# Side-chain swaps in a minibinder against LpdD

The target is the protein LpdD from *Lactiplantibacillus plantarum*.

Target sequence: MATFTTEQAGYQMQAILQVIGYDLLIVVTGGTNPHIGDVTTLTASTVPETVKFPSHDGRFHKDNFISERMAKRIQRYLAGSCTITAGIHVNQITKAQIAAAAPMTDDLSRQIISWLQAHPVQAEKPEYYGQDEQPR

Its site comprises the helical stretches Asn64 to Arg73 and Lys95 to Ala102, with loop residues Phe60, His61, Lys62 and Ile93. The binder has 92 residues and meets the site mainly through helices 2 and 3.

Starting binder: GVNYSALQQNVENVEYDSDTMLDLIVIVVALLELVEEELSDIPIAQRAAAILDKIFDELFYGDPTEEELYSARRTVRRAKRILVRRARERNQ

A model of the two together, with the target as the first chain:
Amino acid sequence: MATFTTEQAGYQMQAILQVIGYDLLIVVTGGTNPHIGDVTTLTASTVPETVKFPSHDGRFHKDNFISERMAKRIQRYLAGSCTITAGIHVNQITKAQIAAAAPMTDDLSRQIISWLQAHPVQAEKPEYYGQDEQPR
Amino acid sequence: GVNYSALQQNVENVEYDSDTMLDLIVIVVALLELVEEELSDIPIAQRAAAILDKIFDELFYGDPTEEELYSARRTVRRAKRILVRRARERNQ
């Protein structure tokens, strides 16, 4: 399990990456009240699909903008299925903070890609242990 | 003050063909900031800003159809062209 962070425009986003065999679970949160606002699922060869949950309390109404953007950026690096959840809550969020979600998502995506490239999924052949390194 | 070169570069570097809704929101917000910081006294820029503000609300708070998204992308592209031209003219 690995954790990545980014900060801009007065708030932080975090991605937690859990590897399950060849598959990934990525949980993106930001601001003060972590939650799950949507789920985006994909593989390297499928069109990403999203399920959104109702917003109750001034959450970032379009959490899917984040998970879908991340999906698009990491897709070609996937060895199996990937599930990305996003839940962002910033009190009285401004247009500038909403727009900052784009470079913040890109930053988290770059960190995840770098981590995946440093920790490749082990090949089916049993003759090597190339995936014993871990992120710092 | 806002660094006009950096703001204009951000607007010019966002790809028209970028596919995510967040890309469209990024360009809309950048164009609104350009008007507020550099073009607030120009009537056509003020009118473009009013249209862009409505588009922001539709994109972020609404649930636009595919047709509405297509229309919004075209309108944003036109607005970008007008506003970038006026910003360049002001800085000559």

All structures and binding effects here, however plausible, are predictions rather than measurements. Each trial modifies the incumbent, the best design so far, and is judged against it.

## Trial 1: A72L

Carrying A72L, the binder is predicted to bind about as well as the incumbent. Neither alanine nor leucine at this helix 4 position makes lasting contact with the target. The salt bridge to target Lys72 passes from binder Asp19 to Asp17, and the swap is not kept.

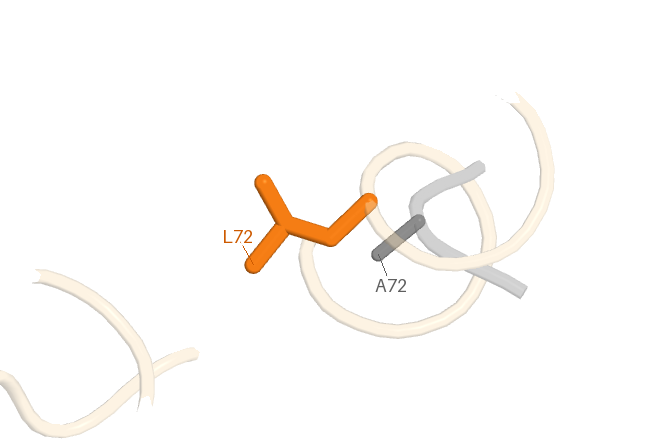
A72L, with the old side chain gray and the new one orange; target residues, blue in the close-ups, are too distant to appear here. The close-ups each come from a single predicted structure, whose polar contacts are dashed; the text goes by what most predictions agree on, which may be fewer bonds.

## Trial 2: V26F

With V26F on the binder, predicted binding goes down. Val26 in helix 2 rests against target Ala99, and phenylalanine also reaches Ala102 and Pro103. Despite new contacts near the binder's N terminus, its Thr20 loses a hydrogen bond to target Arg69 and its Leu32 leaves target Lys95. The ring may disturb the helix's seating, so valine stays.

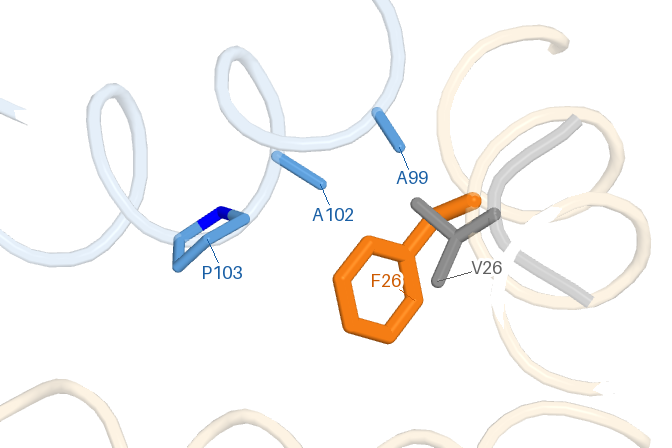
V26F with target Ala99, Ala102 and Pro103.

## Trial 3: F56E

F56E leaves the design a far weaker predicted binder and is discarded. Phe56 in helix 3 lies against target Lys95 and Ile98, whereas the variant cannot be placed reliably. Glutamate could in principle pair with lysine, but losing the ring's nonpolar cover probably costs more.

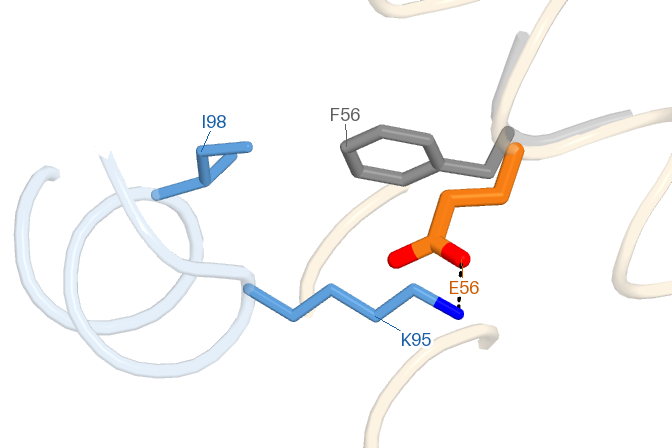
F56E with target Lys95 and Ile98.

## Trial 4: M21I and F60M

The pair M21I and F60M is predicted to be strongly affinity-enhancing. In helix 2, Ile21 retains methionine's contact with target Phe65 using a less flexible, branched side chain. In helix 3, Met60 keeps the contacts with target Phe60, Lys62 and Ile98 and adds His61. Either swap could improve the fit, and both pass into the new incumbent.

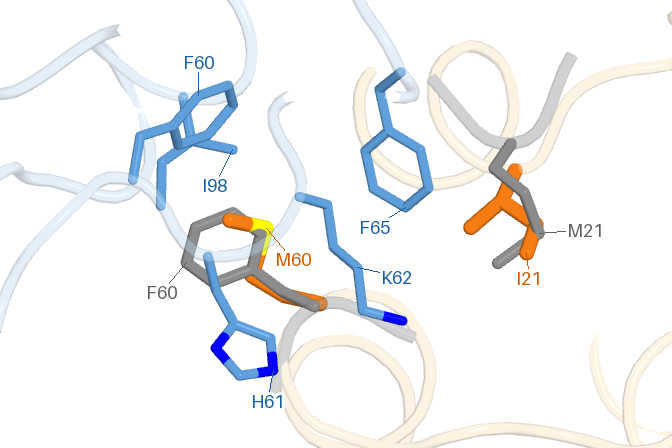
F60M and M21I with target Phe60, His61, Lys62, Phe65 and Ile98.

## Trial 5: A6V and M60F

Carrying A6V and M60F, the binder improves in computed binding. Position 6 in helix 1 has no stable target partner before or after. The restored Phe60 touches target Lys62 and Ile98 but, in this model, lacks methionine's contacts with target Phe60 and His61. The contacts therefore do not explain the gain. Both swaps are kept, along with Ile21.

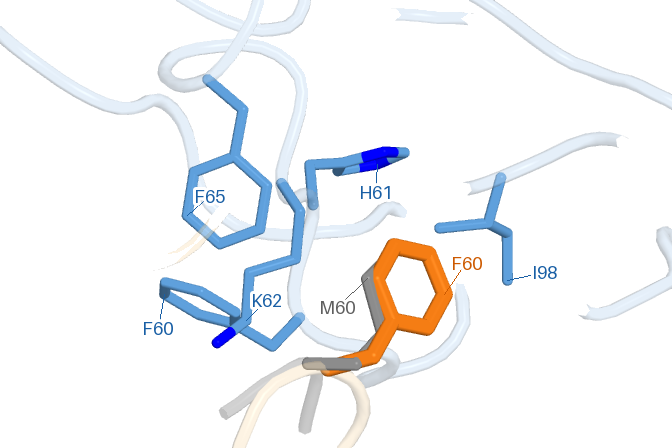
M60F with target Phe60, His61, Lys62, Phe65 and Ile98.

## Trial 6: R73K

With R73K on the binder, predicted binding goes up, and the swap joins the incumbent. Neither residue at this helix 4 position engages the target steadily, so the effect is presumably indirect. In helix 2, Ser18 now touches target Phe65 and hydrogen-bonds to Glu68, while binder Asp19 gains a salt bridge to target Arg69.

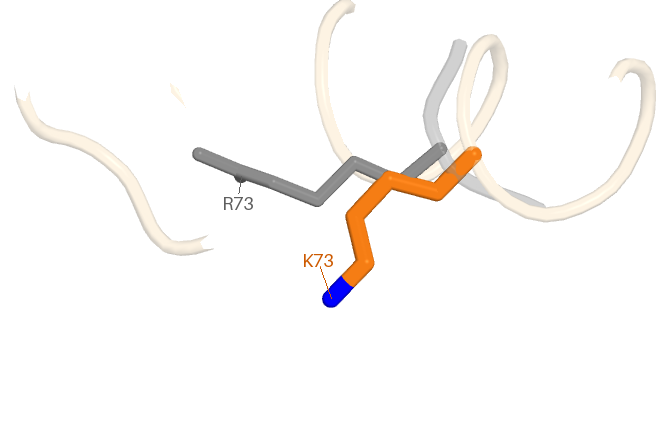
R73K, with no target residue near enough to draw.

## Trial 7: S18L

S18L makes the design a much weaker binder in the prediction. Leucine cannot reproduce serine's side-chain hydrogen bonding, and the links to target Glu68 and Phe65 disappear. Neighboring Asp19 also loses its salt bridges to target Arg69 and Arg73. A new backbone hydrogen bond between binder Tyr61 and target Arg59 apparently cannot compensate, and serine stays.

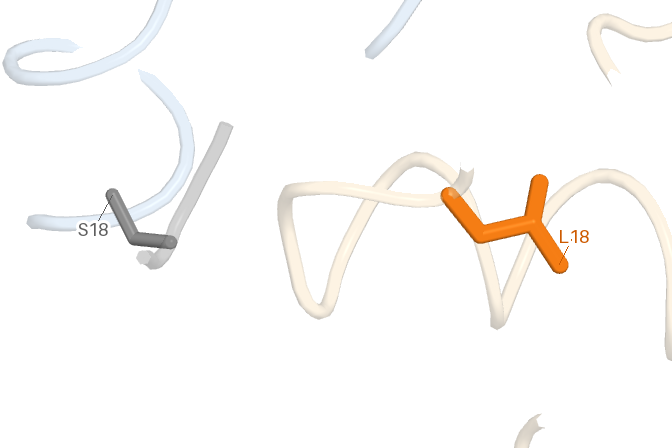
S18L, with the old binder overlaid on the new pose and no target residue in drawing range.

## Trial 8: L22R and L59W

Together, L22R and L59W are computed to be sharply affinity-reducing and are dropped. Leu22 in helix 2 sits against target Phe65 and Ala102, while Leu59 in helix 3 only grazes target Lys62 and Phe65. No dependable complex emerges for the variant. A buried charge at 22 or crowding at 59 could be responsible.

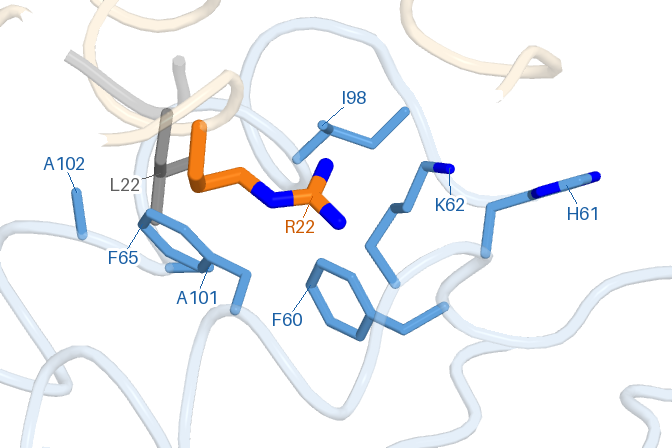
L22R with target residues including Phe65, Ile98, Ala101 and Ala102.

## Trial 9: N13D and K73R

Carrying N13D and K73R, the binder is impaired in predicted binding, and neither swap is kept. Loop position 13 and helix position 73 have no persistent target contacts in either form. Restoring Arg73 accompanies the loss of the very Ser18 and Asp19 contacts gained in trial 6, although binder Tyr61 picks up target Arg59. This suggests that the reversal matters, without excluding a role for Asp13.

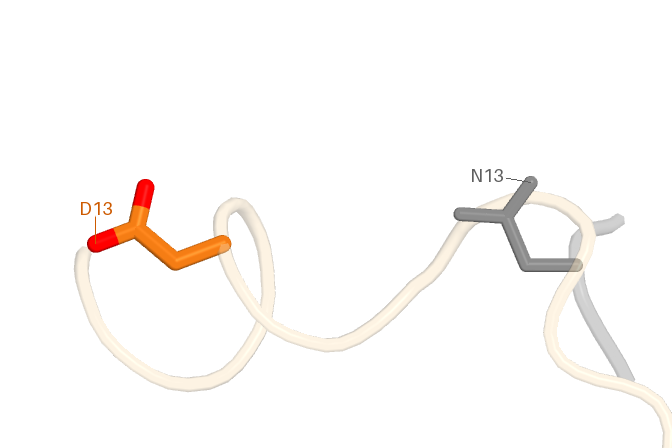
N13D, with the old binder overlaid on the new pose and no target residue close enough to show.

## Trial 10: F60E

With F60E on the binder, modelled binding falls. In the current incumbent, the ring spans target Phe60, His61, Lys62, Phe65 and Ile98, of which glutamate retains only Ile98. Elsewhere, binder Ile25 reaches target Ala99 and binder Leu59 gains a backbone hydrogen bond to target Lys62. A carboxylate seems a poor substitute for a broad nonpolar face, and phenylalanine stays.

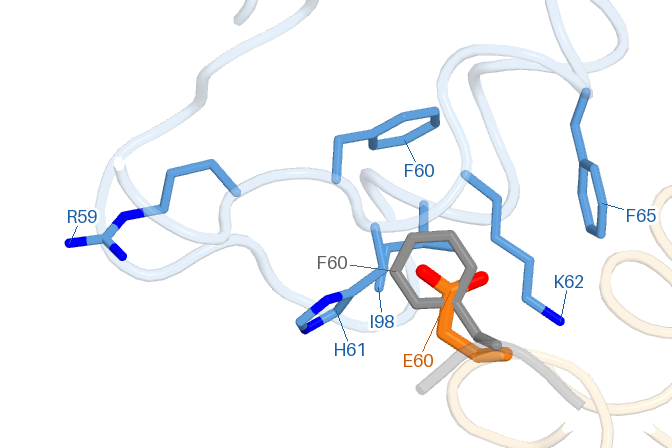
F60E with target Arg59, Phe60, His61, Lys62, Phe65 and Ile98.

## Trial 11: S18R and F60Y

S18R and F60Y leave a far weaker predicted binder, which docks differently and is set aside. Arg18 loses serine's contacts with target Phe65 and Glu68. Tyr60 keeps target Phe65 and Ile98 and hydrogen-bonds to the latter's backbone, but gives up the target loop from Phe60 to Lys62. Either the long cation or the added hydroxyl might drive the rearrangement.

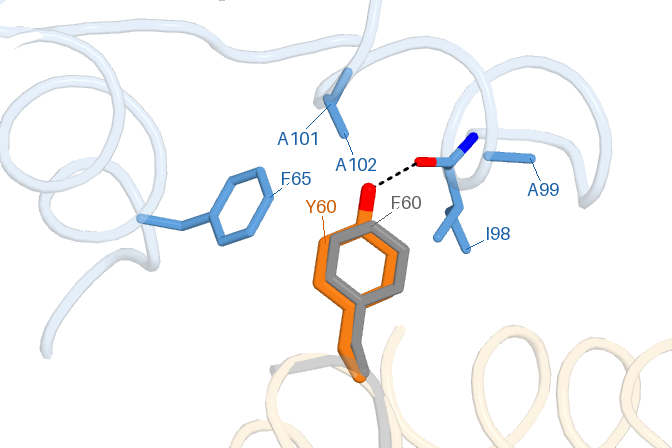
F60Y, with the old binder overlaid on the new pose, beside target Phe65, Ile98, Ala99, Ala101 and Ala102.

## Trial 12: V26W

V26W is predicted to be strongly affinity-reducing and is rejected. Tryptophan abandons valine's partner, target Ala99, to lie against Thr94, Lys95 and Ile98 and hydrogen-bond to the Ile93 backbone, with the binder in an altered orientation. As with V26F, extra local contacts accompany a poorer result, suggesting that this position has little room for a ring.

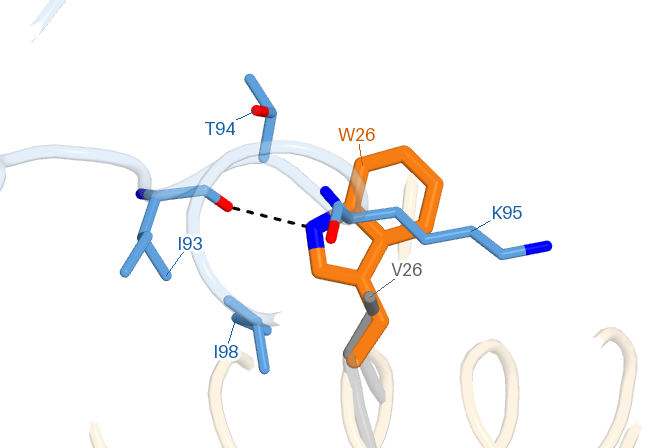
V26W, with the old binder overlaid on the new pose, beside target Ile93, Thr94, Lys95 and Ile98.

## Trial 13: S18R and I21R

Carrying S18R and I21R, the binder is severely impaired in computed binding, and the incumbent stands. Ser18 and Ile21 both touch target Phe65, with the serine also bonding to Glu68, but the variant has no trustworthy placement. The arginines may fit poorly around Phe65 or be repelled by target Arg69 and Lys72.

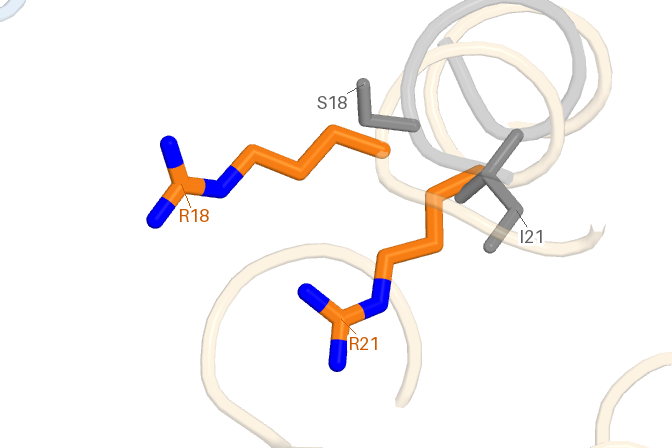
S18R and I21R, with the old binder overlaid on the new pose and no target residue near enough to draw.

## Trial 14: S18N and L22Y

With S18N and L22Y on the binder, predicted binding is essentially flat, so neither is adopted. Asparagine, compact and polar, preserves serine's contacts with target Phe65 and Glu68. Tyr22 keeps target Phe65 and Ala102, adds Ile66, Arg69, Ile98 and Ala101, and hydrogen-bonds to the Ile98 backbone. Binder Leu32 meanwhile loses target Lys95, so gains and losses may cancel.

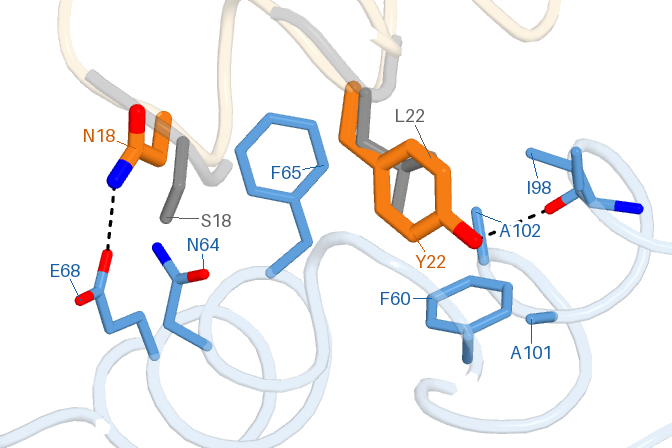
L22Y and S18N with target residues including Phe65, Glu68, Ile98 and Ala102.

## Trial 15: D19Q and L59D

D19Q and L59D leave a much weaker predicted binder with no reliable docking, and both are discarded. Asp19 forms salt bridges with target Arg69, Lys72 and Arg73, which neutral glutamine cannot reproduce. Asp59 introduces a charge where leucine lightly brushes target Lys62 and Phe65. Both changes are plausible liabilities, and this trial cannot separate them.

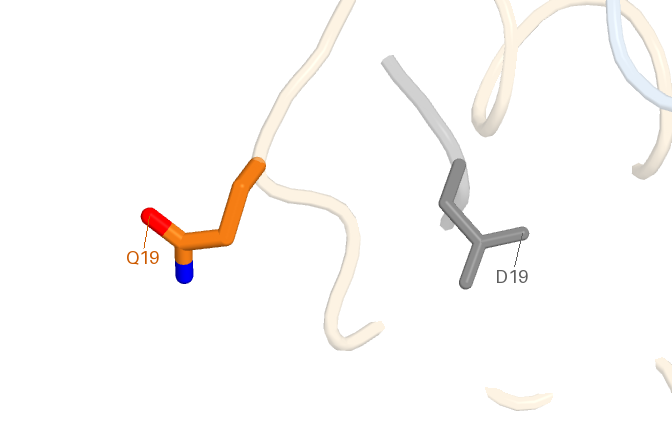
D19Q, with the old binder overlaid on the new pose and no target residue in drawing range.

## Trial 16: E38G

E38G is computed to be severely affinity-reducing and is not kept. Glu38 has no regular target partner, and the glycine variant cannot be positioned with confidence, so contacts offer no explanation. Glycine favors helices poorly and may destabilize helix 2, which presents much of the binding face.

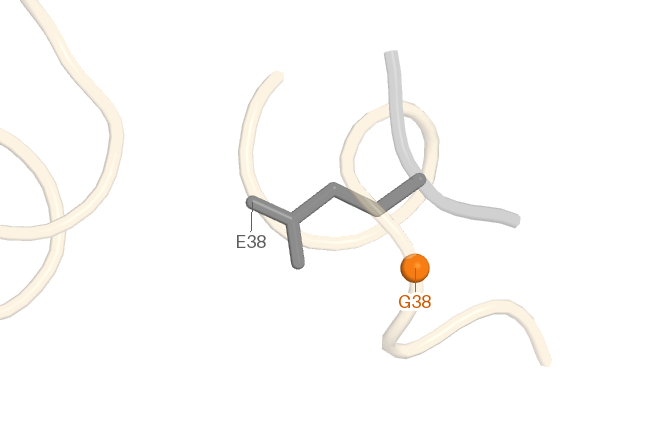
E38G, with no target residue close enough to show.

## The resulting design: A6V, M21I and R73K

The best design is the incumbent from trial 6, carrying A6V, M21I and R73K, with position 60 returned to phenylalanine. It is predicted to bind far better than the start, and its interface is modelled with confidence.

Final binder: GVNYSVLQQNVENVEYDSDTILDLIVIVVALLELVEEELSDIPIAQRAAAILDKIFDELFYGDPTEEELYSAKRTVRRAKRILVRRARERNQ

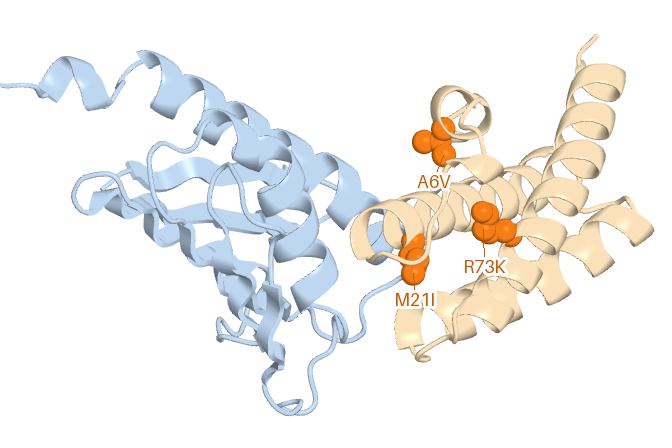
The whole final complex, with the target pale blue, the binder pale orange and side chains that differ from the start as orange spheres.

## What LpdD wants from a binder

The predictions favor a nonpolar center. Binder Ile21, Leu22 and Ile25 gather around target Phe65, binder Val26 and Val29 cover target Ala99, and binder Val29, Leu32 and Phe56 meet target Lys95. The binder's Phe56 and Phe60 share target Ile98, with Phe60 also reaching the target loop. Position 26 does best with compact valine, while methionine at 60 and tyrosine at 22 appear acceptable in the pairs tested.

Around this center, they favor polar complementarity: a small hydrogen-bonding residue at binder position 18 for target Glu68, binder Asp19 for target Arg69, Lys72 and Arg73, binder Asp23 for target Arg69, and binder Asp53 for target Lys95. The roles of positions 23, 25, 29, 32 and 53 rest on modelled contacts alone. Away from the interface, lysine is preferred to arginine at binder position 73.

The predictions argue against aromatic bulk at binder position 26, glutamate at 56 or 60, leucine at 18 and glycine at 38. Paired swaps also warn, less specifically, against arginine at 18, 21 or 22, tyrosine at 60, tryptophan or aspartate at 59, and removing the charge at 19.